# Designing a minibinder against a gp6-like connector protein

How can a small helical protein cover exposed hydrophobic side chains while satisfying the acidic and basic groups scattered among them? That is the problem posed by this largely helical site on a phage gp6-like head-tail connector protein from an uncultured archaeon.

Target sequence: MATIFNTPQDVERAIAVIEWSRQYMEMNQAHISKIEYVQASLLLLRRAAGTTADLPEDRAQLVASTLKNCIKFHDLNSAEPIDPAWVSSLPALQGVRADWF

Starting binder, 77 residues: MSYDELREEVQELIASLILEMKENGDFSPEEAAELVRFRFRGKSYEESLSNLRGAFESAGGTPDEEIIEAIVREVFN

Predicted structure:
Amino acid sequence: MATIFNTPQDVERAIAVIEWSRQYMEMNQAHISKIEYVQASLLLLRRAAGTTADLPEDRAQLVASTLKNCIKFHDLNSAEPIDPAWVSSLPALQGVRADWF
Amino acid sequence: MSYDELREEVQELIASLILEMKENGDFSPEEAAELVRFRFRGKSYEESLSNLRGAFESAGGTPDEEIIEAIVREVFN
Repeated sequence: MATIFNTPQDVERAIAVIEWSRQYMEMNQAHISKIEYVQASLLLLRRAAGTTADLPEDRAQLVASTLKNCIKFHDLNSAEPIDPAWVSSLPALQGVRADWF
Repeated sequence: MSYDELREEVQELIASLILEMKENGDFSPEEAAELVRFRFRGKSYEESLSNLRGAFESAGGTPDEEIIEAIVREVFN
């Protein structure tokens, strides 16, 4: 089991970030597989809402990769970047590749 | 990562998640349909059944026709 998030509020915030990216990707005809990765991560996080989302290692890696790519995608497509202090508070993202974009 | 490599990874991931939901007894056709909905755009009902069967077989799972039909029915709902 692995933990990316410090609080249940981090999980809720991650859901919001990933959902924003999903909606934007769908409107802008992003590659289907990226949308599907995003949907898989949302399923895992929504089922873990109210917790810190302790996941098996492979699922934690999926969620971490999705979140980091969605943060990058948001920053490329929005005038308001995701709060860097929040992103820095999640050290499990530090070694994660964000190479979708 | 190329789109072809990403496509194969995601197919295996989706199948494994659905098989986990089945094995754990918490299968939801609505949640499973959201995982596959975009992949089945523009395909017939029968093509979608066939493709989903293949995805399960590729992931090393045993296809369950009742689950496959429930998912595809939800996609076409």

All structures here are modelled, and every verdict on binding is a prediction drawn from them, not a measurement. Each variant makes one mutation in the incumbent, the best binder so far.

## 1. Y3→L

Q: What does Y3→L do at the start of the binder's first helix?

A: It is predicted to be neutral and is not kept. Tyrosine and leucine both rest against target H31, so the aromatic ring seems to offer nothing special.

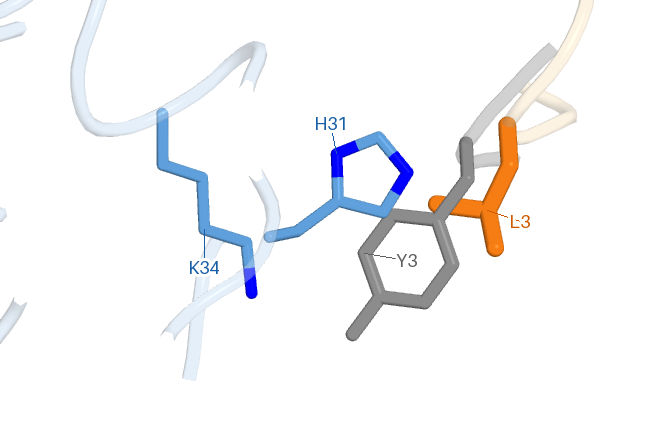
Y3→L beside target H31 and K34, with the old side chain gray, the new one orange and target residues blue. Here and below, any dashes link polar atoms that lie close in one sampled model; the description keeps to bonds found in a majority of the models.

## 2. E9→P

Q: How does E9→P fare in helix 1?

A: It brings a predicted gain and becomes the incumbent. Glutamate packed against target Y37 and hydrogen-bonded to it, whereas proline only grazes it. Elsewhere, binder L17 picks up target L43, and binder R39 picks up target I32. Proline usually strains a helix, so a subtle repositioning may be responsible, but the local contacts do not explain the gain.

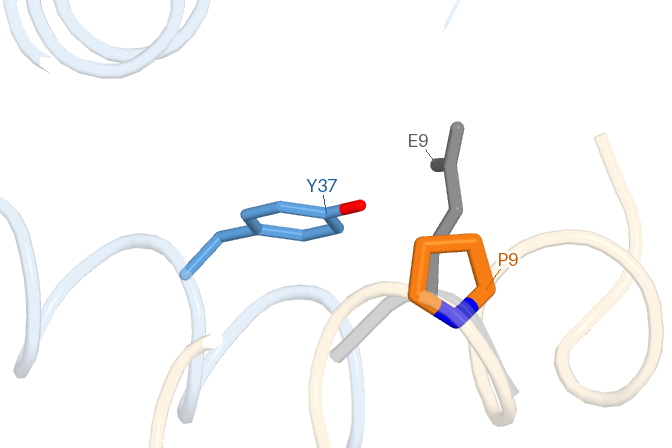
E9→P with target Y37.

## 3. L17→M

Q: Does L17→M in helix 1 change anything?

A: Predicted affinity holds steady, and leucine stays. Leucine touches target A40, L43, L44 and R59, while methionine retains only A40 and L44. Either hydrophobic side chain appears to cover this patch adequately.

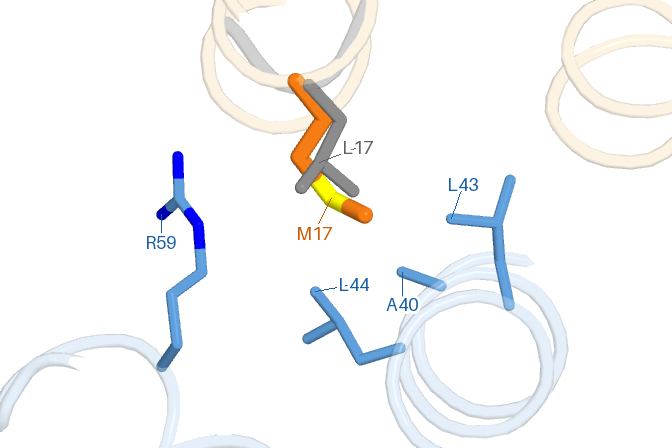
L17→M among target A40, L43, L44 and R59.

## 4. I14→L

Q: What follows from I14→L, a swap of isomers in helix 1?

A: Predicted affinity decreases, so isoleucine remains. Both residues lie against target E36. Their different branching may affect the fit, though the contacts reveal no cause.

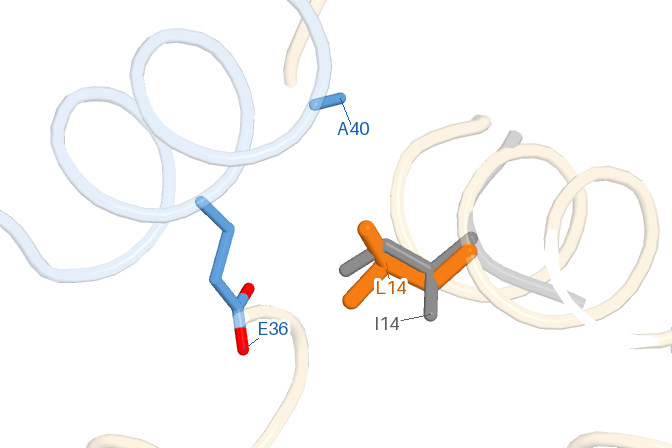
I14→L near target E36 and A40.

## 5. R39→V

Q: What is the effect of R39→V in helix 2?

A: The result is a large predicted loss, and the variant is dropped. Arginine packs against target I32 and E36 and forms a salt bridge with E36. Valine has neither the reach nor the charge for this, and the model cannot place the variant with confidence.

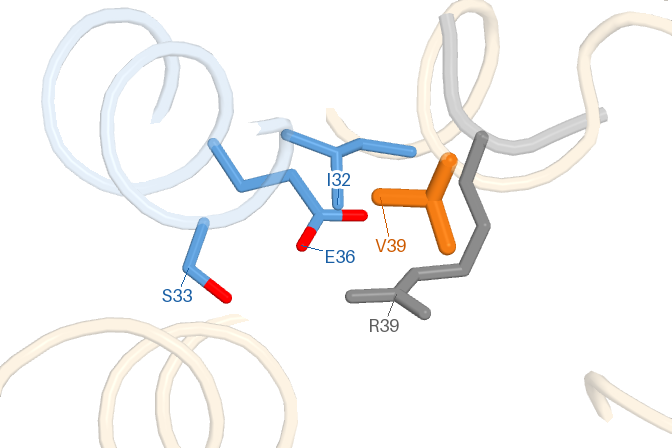
R39→V laid onto the incumbent's pose, with target I32, S33 and E36.

## 6. E20→Q

Q: How does E20→Q in helix 1 compare?

A: It is predicted to be neutral, leaving the incumbent in place. Glutamate's salt bridge to target R59 gives way to a faint contact. This charge pair seems dispensable, perhaps because water competes for it.

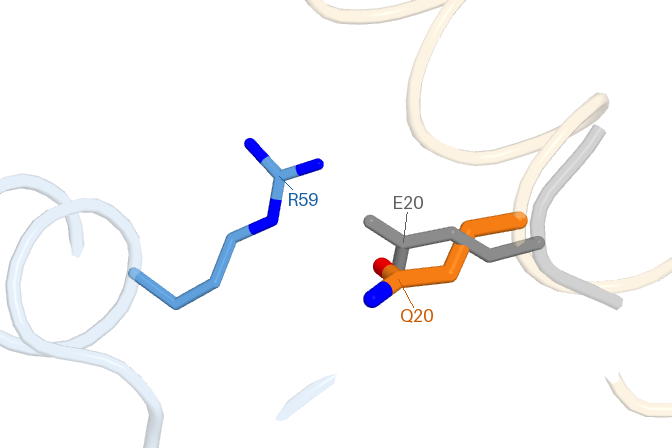
E20→Q opposite target R59.

## 7. R39→K

Q: What happens with R39→K?

A: Predicted affinity decreases sharply, and arginine stays. Lysine preserves the packing and salt bridge with target E36 but loses target I32. Binder R37 also pairs with target E26, while approaching the like charge of target R22. Positive charge alone appears insufficient at position 39, where arginine's broad, flat guanidinium group may matter.

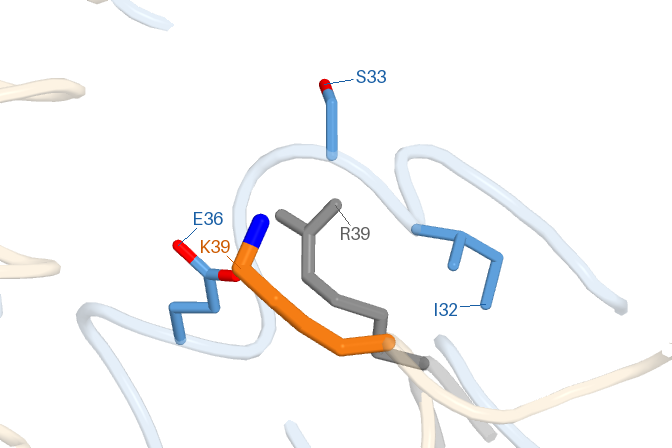
R39→K with target I32, S33 and E36.

## 8. S16→Y

Q: Where does S16→Y in helix 1 leave the design?

A: It is predicted to be deleterious and is set aside. Serine hydrogen-bonds to target R59, which tyrosine hardly reaches. The bulky ring may be awkward to accommodate while offering little packing in return.

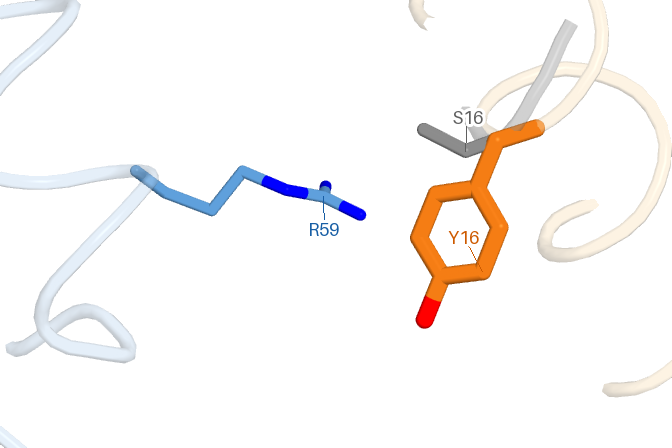
S16→Y beside target R59.

## 9. E31→A

Q: What comes of E31→A in helix 2?

A: A large predicted loss rules it out. Glutamate lies against target L43 and forms a salt bridge with target R47, while alanine makes no lasting contact. The binder shifts: its E20 now pairs with R47, and its S16 loses the hydrogen bond to target R59. E31 probably helps hold the binder in register.

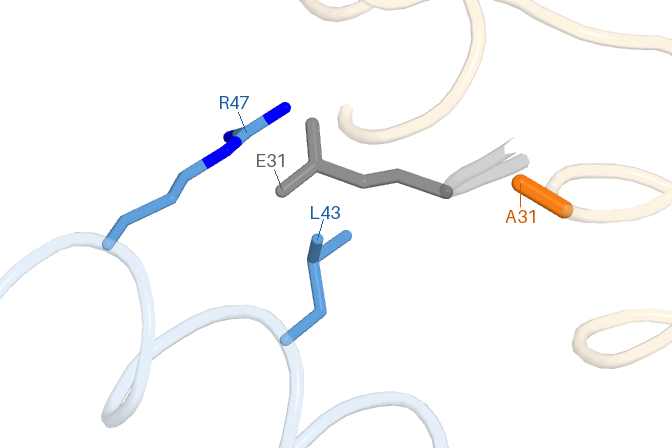
E31→A with target L43 and R47.

## 10. L6→M

Q: How does L6→M perform in helix 1?

A: Predicted affinity increases, and this variant is the new incumbent. Leucine touched only target Y37 in the previous incumbent, whereas methionine also meets target S33, K34 and W100. Fuller packing here plausibly helps, though that need not be unique to methionine.

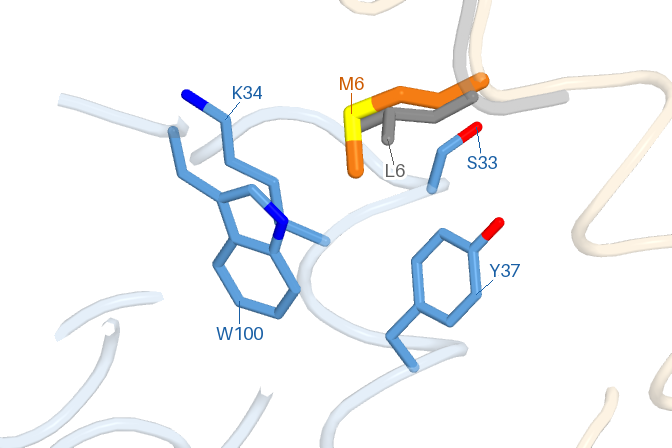
L6→M among target S33, K34, Y37 and W100.

## 11. L13→N

Q: What does L13→N do midway along helix 1?

A: It is predicted to be strongly deleterious and is discarded. Leucine packs against target Y37 and L62, but asparagine holds no stable contact, and binder V10 loses target S33. A polar amide seems a poor match for this hydrophobic patch.

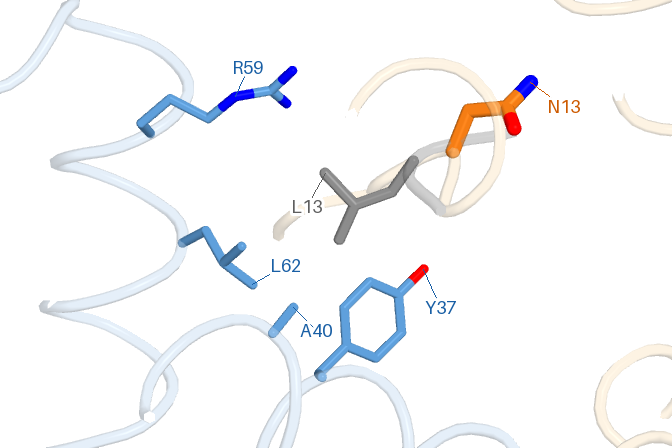
L13→N with target Y37, A40, R59 and L62.

## 12. R39→Y

Q: And what about R39→Y?

A: Predicted affinity decreases steeply, so the incumbent stands. Arginine here hydrogen-bonds to target S33, in addition to its I32 packing and E36 salt bridge. With tyrosine, no reliable binding pose emerges. Alongside valine and lysine, this suggests that the position needs arginine's shape and charge together.

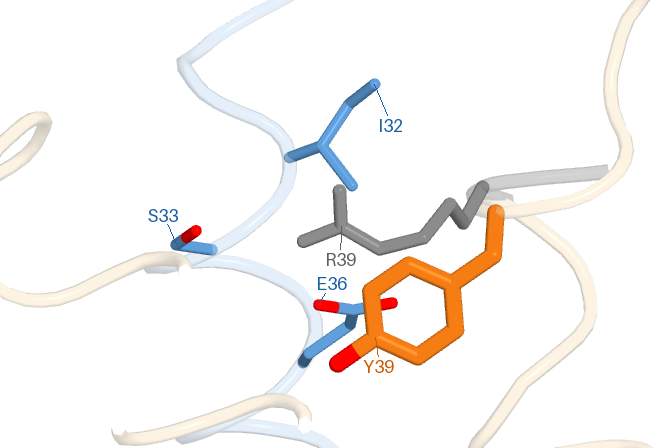
R39→Y laid onto the incumbent's pose, with target I32, S33 and E36.

## 13. Y3→D

Q: How does Y3→D turn out?

A: It yields a predicted gain and takes over as incumbent. Tyrosine was only brushing target H31. Aspartate nestles against target H31, I32 and S33, hydrogen-bonds to the backbone of I32, S33 and K34, and forms a salt bridge with K34. Its own backbone and side chain both bond to S33.

The carboxylate appears to cap the start of a target helix, where backbone NH groups lack partners, something neither tyrosine nor leucine is suited to do. Binder M1 also gains a backbone hydrogen bond with target D99, and binder F38 reaches target Q29.

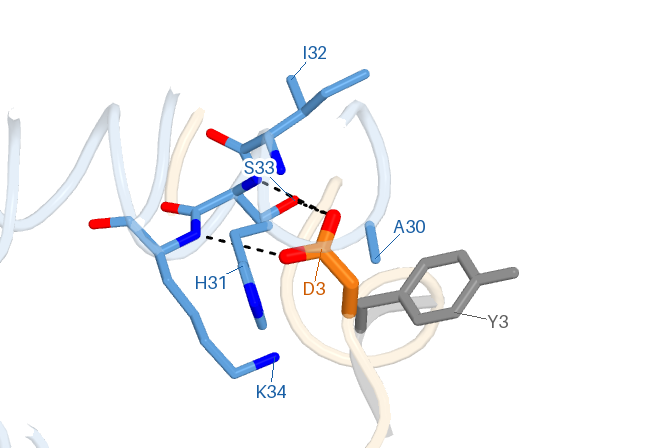
Y3→D beside target A30, H31, I32, S33 and K34.

## 14. S16→N

Q: Does S16→N make a difference?

A: It is predicted to be neutral, and serine is retained. Asparagine gives up the hydrogen bond to target R59 and scarcely contacts it. That bond therefore looks optional, which points to bulk as tyrosine's likelier problem.

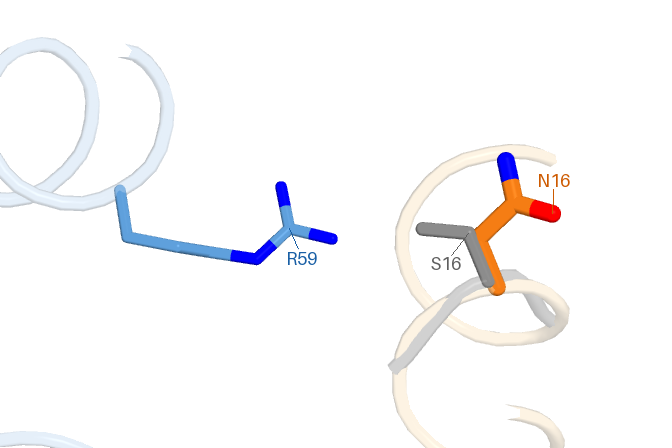
S16→N beside target R59.

## 15. N24→R

Q: What results from N24→R at the end of helix 1?

A: Predicted affinity is essentially unchanged, and the mutation is not adopted. Asparagine has no persistent target contact, while arginine comes near the like-charged target R47. A flexible side chain at the rim can probably escape much of the repulsion.

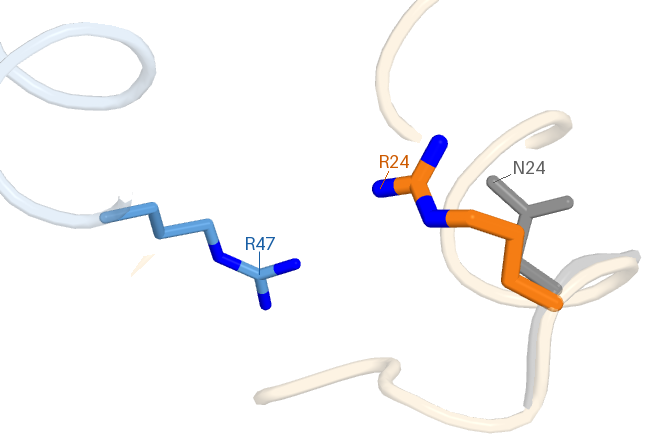
N24→R near target R47.

## 16. A55→I

Q: How does A55→I in helix 3 fare?

A: There is no predicted gain or loss, so alanine stays. Neither residue holds a contact with the target. Binder L13 gains target A40 and binder E31 adds packing on target R47, while binder R39 loses target I32 and S33. These indirect changes may offset one another.

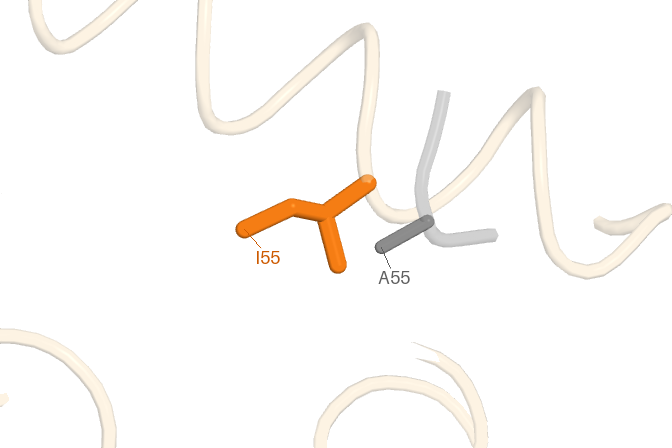
A55→I, with no target residue close enough to draw.

## 17. E20→P

Q: What is the outcome of E20→P?

A: It causes a large predicted loss and is rejected. The salt bridge to target R59 disappears and the binder shifts, breaking the link from its M1 to target D99 and those from its D3 to target H31 and the I32 backbone. Since glutamine shed the same salt bridge harmlessly, helix distortion is the likelier cause. Proline's benefit at position 9 does not transfer here.

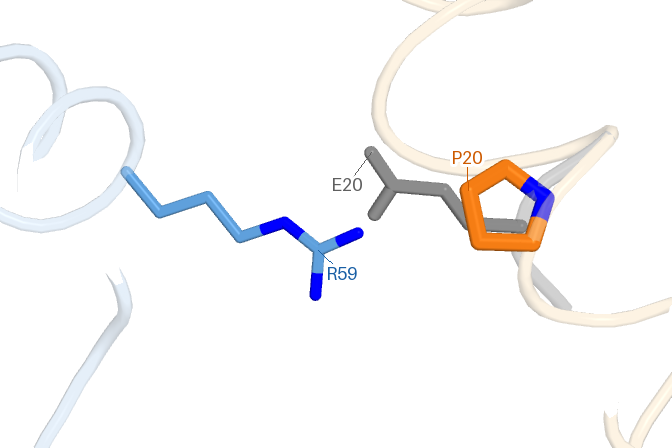
E20→P opposite target R59.

## 18. L13→F

Q: How does the design respond to L13→F?

A: Predicted affinity decreases greatly, and leucine remains. Phenylalanine keeps target L62 but trades Y37 for A40 and R59. Meanwhile binder D3 loses its hold on target I32 and its backbone hydrogen bond to S33. The larger ring may lever helix 1 out of place, so size seems to matter as well as hydrophobicity.

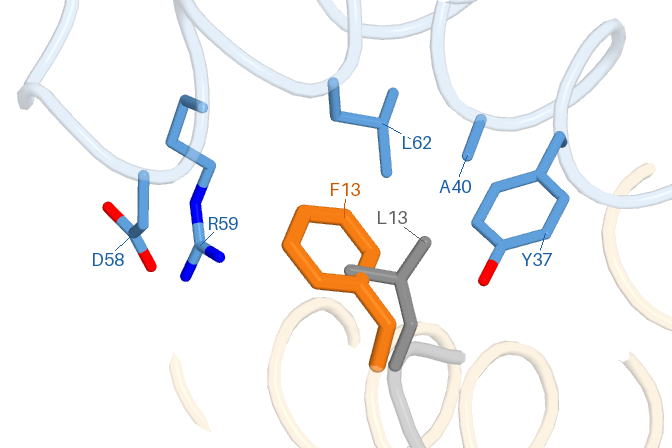
L13→F among target Y37, A40, D58, R59 and L62.

## 19. M6→L

Q: What does the reversion M6→L do?

A: It is predicted to be neutral, and the incumbent keeps methionine. Both residues now pack against target K34, Y37 and W100, and binder M1 adds packing against target D99. With D3 present, leucine may be positioned well enough to match methionine, whose earlier advantage apparently depended on context.

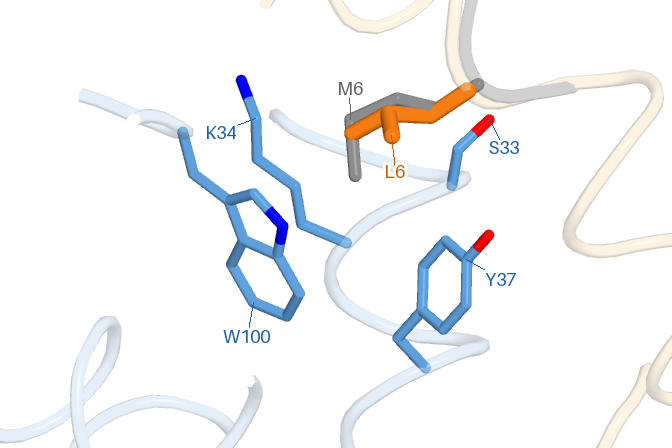
M6→L among target S33, K34, Y37 and W100.

## What this target wants from a binder

The best design overall carries E9→P, L6→M and Y3→D. It shows a large predicted gain over the start, and its interface is modelled with confidence.

Final binder: MSDDEMREPVQELIASLILEMKENGDFSPEEAAELVRFRFRGKSYEESLSNLRGAFESAGGTPDEEIIEAIVREVFN

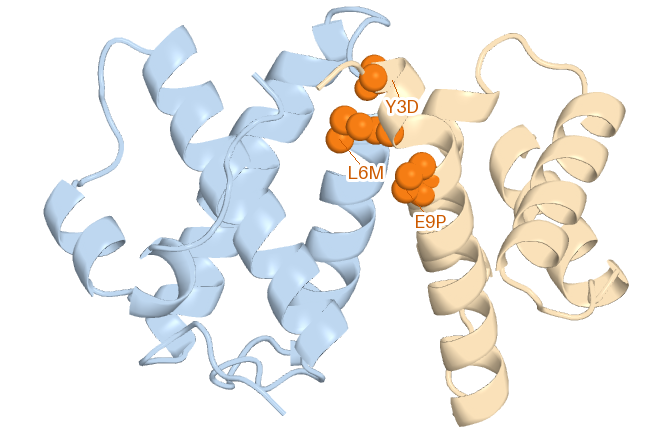
The whole final complex, with the target pale blue, the binder pale orange and side chains that differ from the start as orange spheres.

The predictions favor specific polar anchors on the binder: aspartate at 3 for the target's I32–K34 backbone and K34 charge, arginine at 39 for target E36 and its neighbors, and glutamate at 31 for target L43 and R47.

Between them, they favor well-fitted aliphatic side chains: leucine at 13 against target Y37 and L62, isoleucine at 14 against E36, and methionine or leucine at 6 and 17. Binder V10, M21, D26, L35 and F38 also line the modelled interface but are untested.

The polar bonds from binder positions 16 and 20 to target R59 appear optional, and proline is favored at 9 for unclear reasons. The predictions argue against replacing R39, even with lysine, and against trimming E31, making position 13 polar or larger, putting a bulky ring at 16, or placing proline at 20.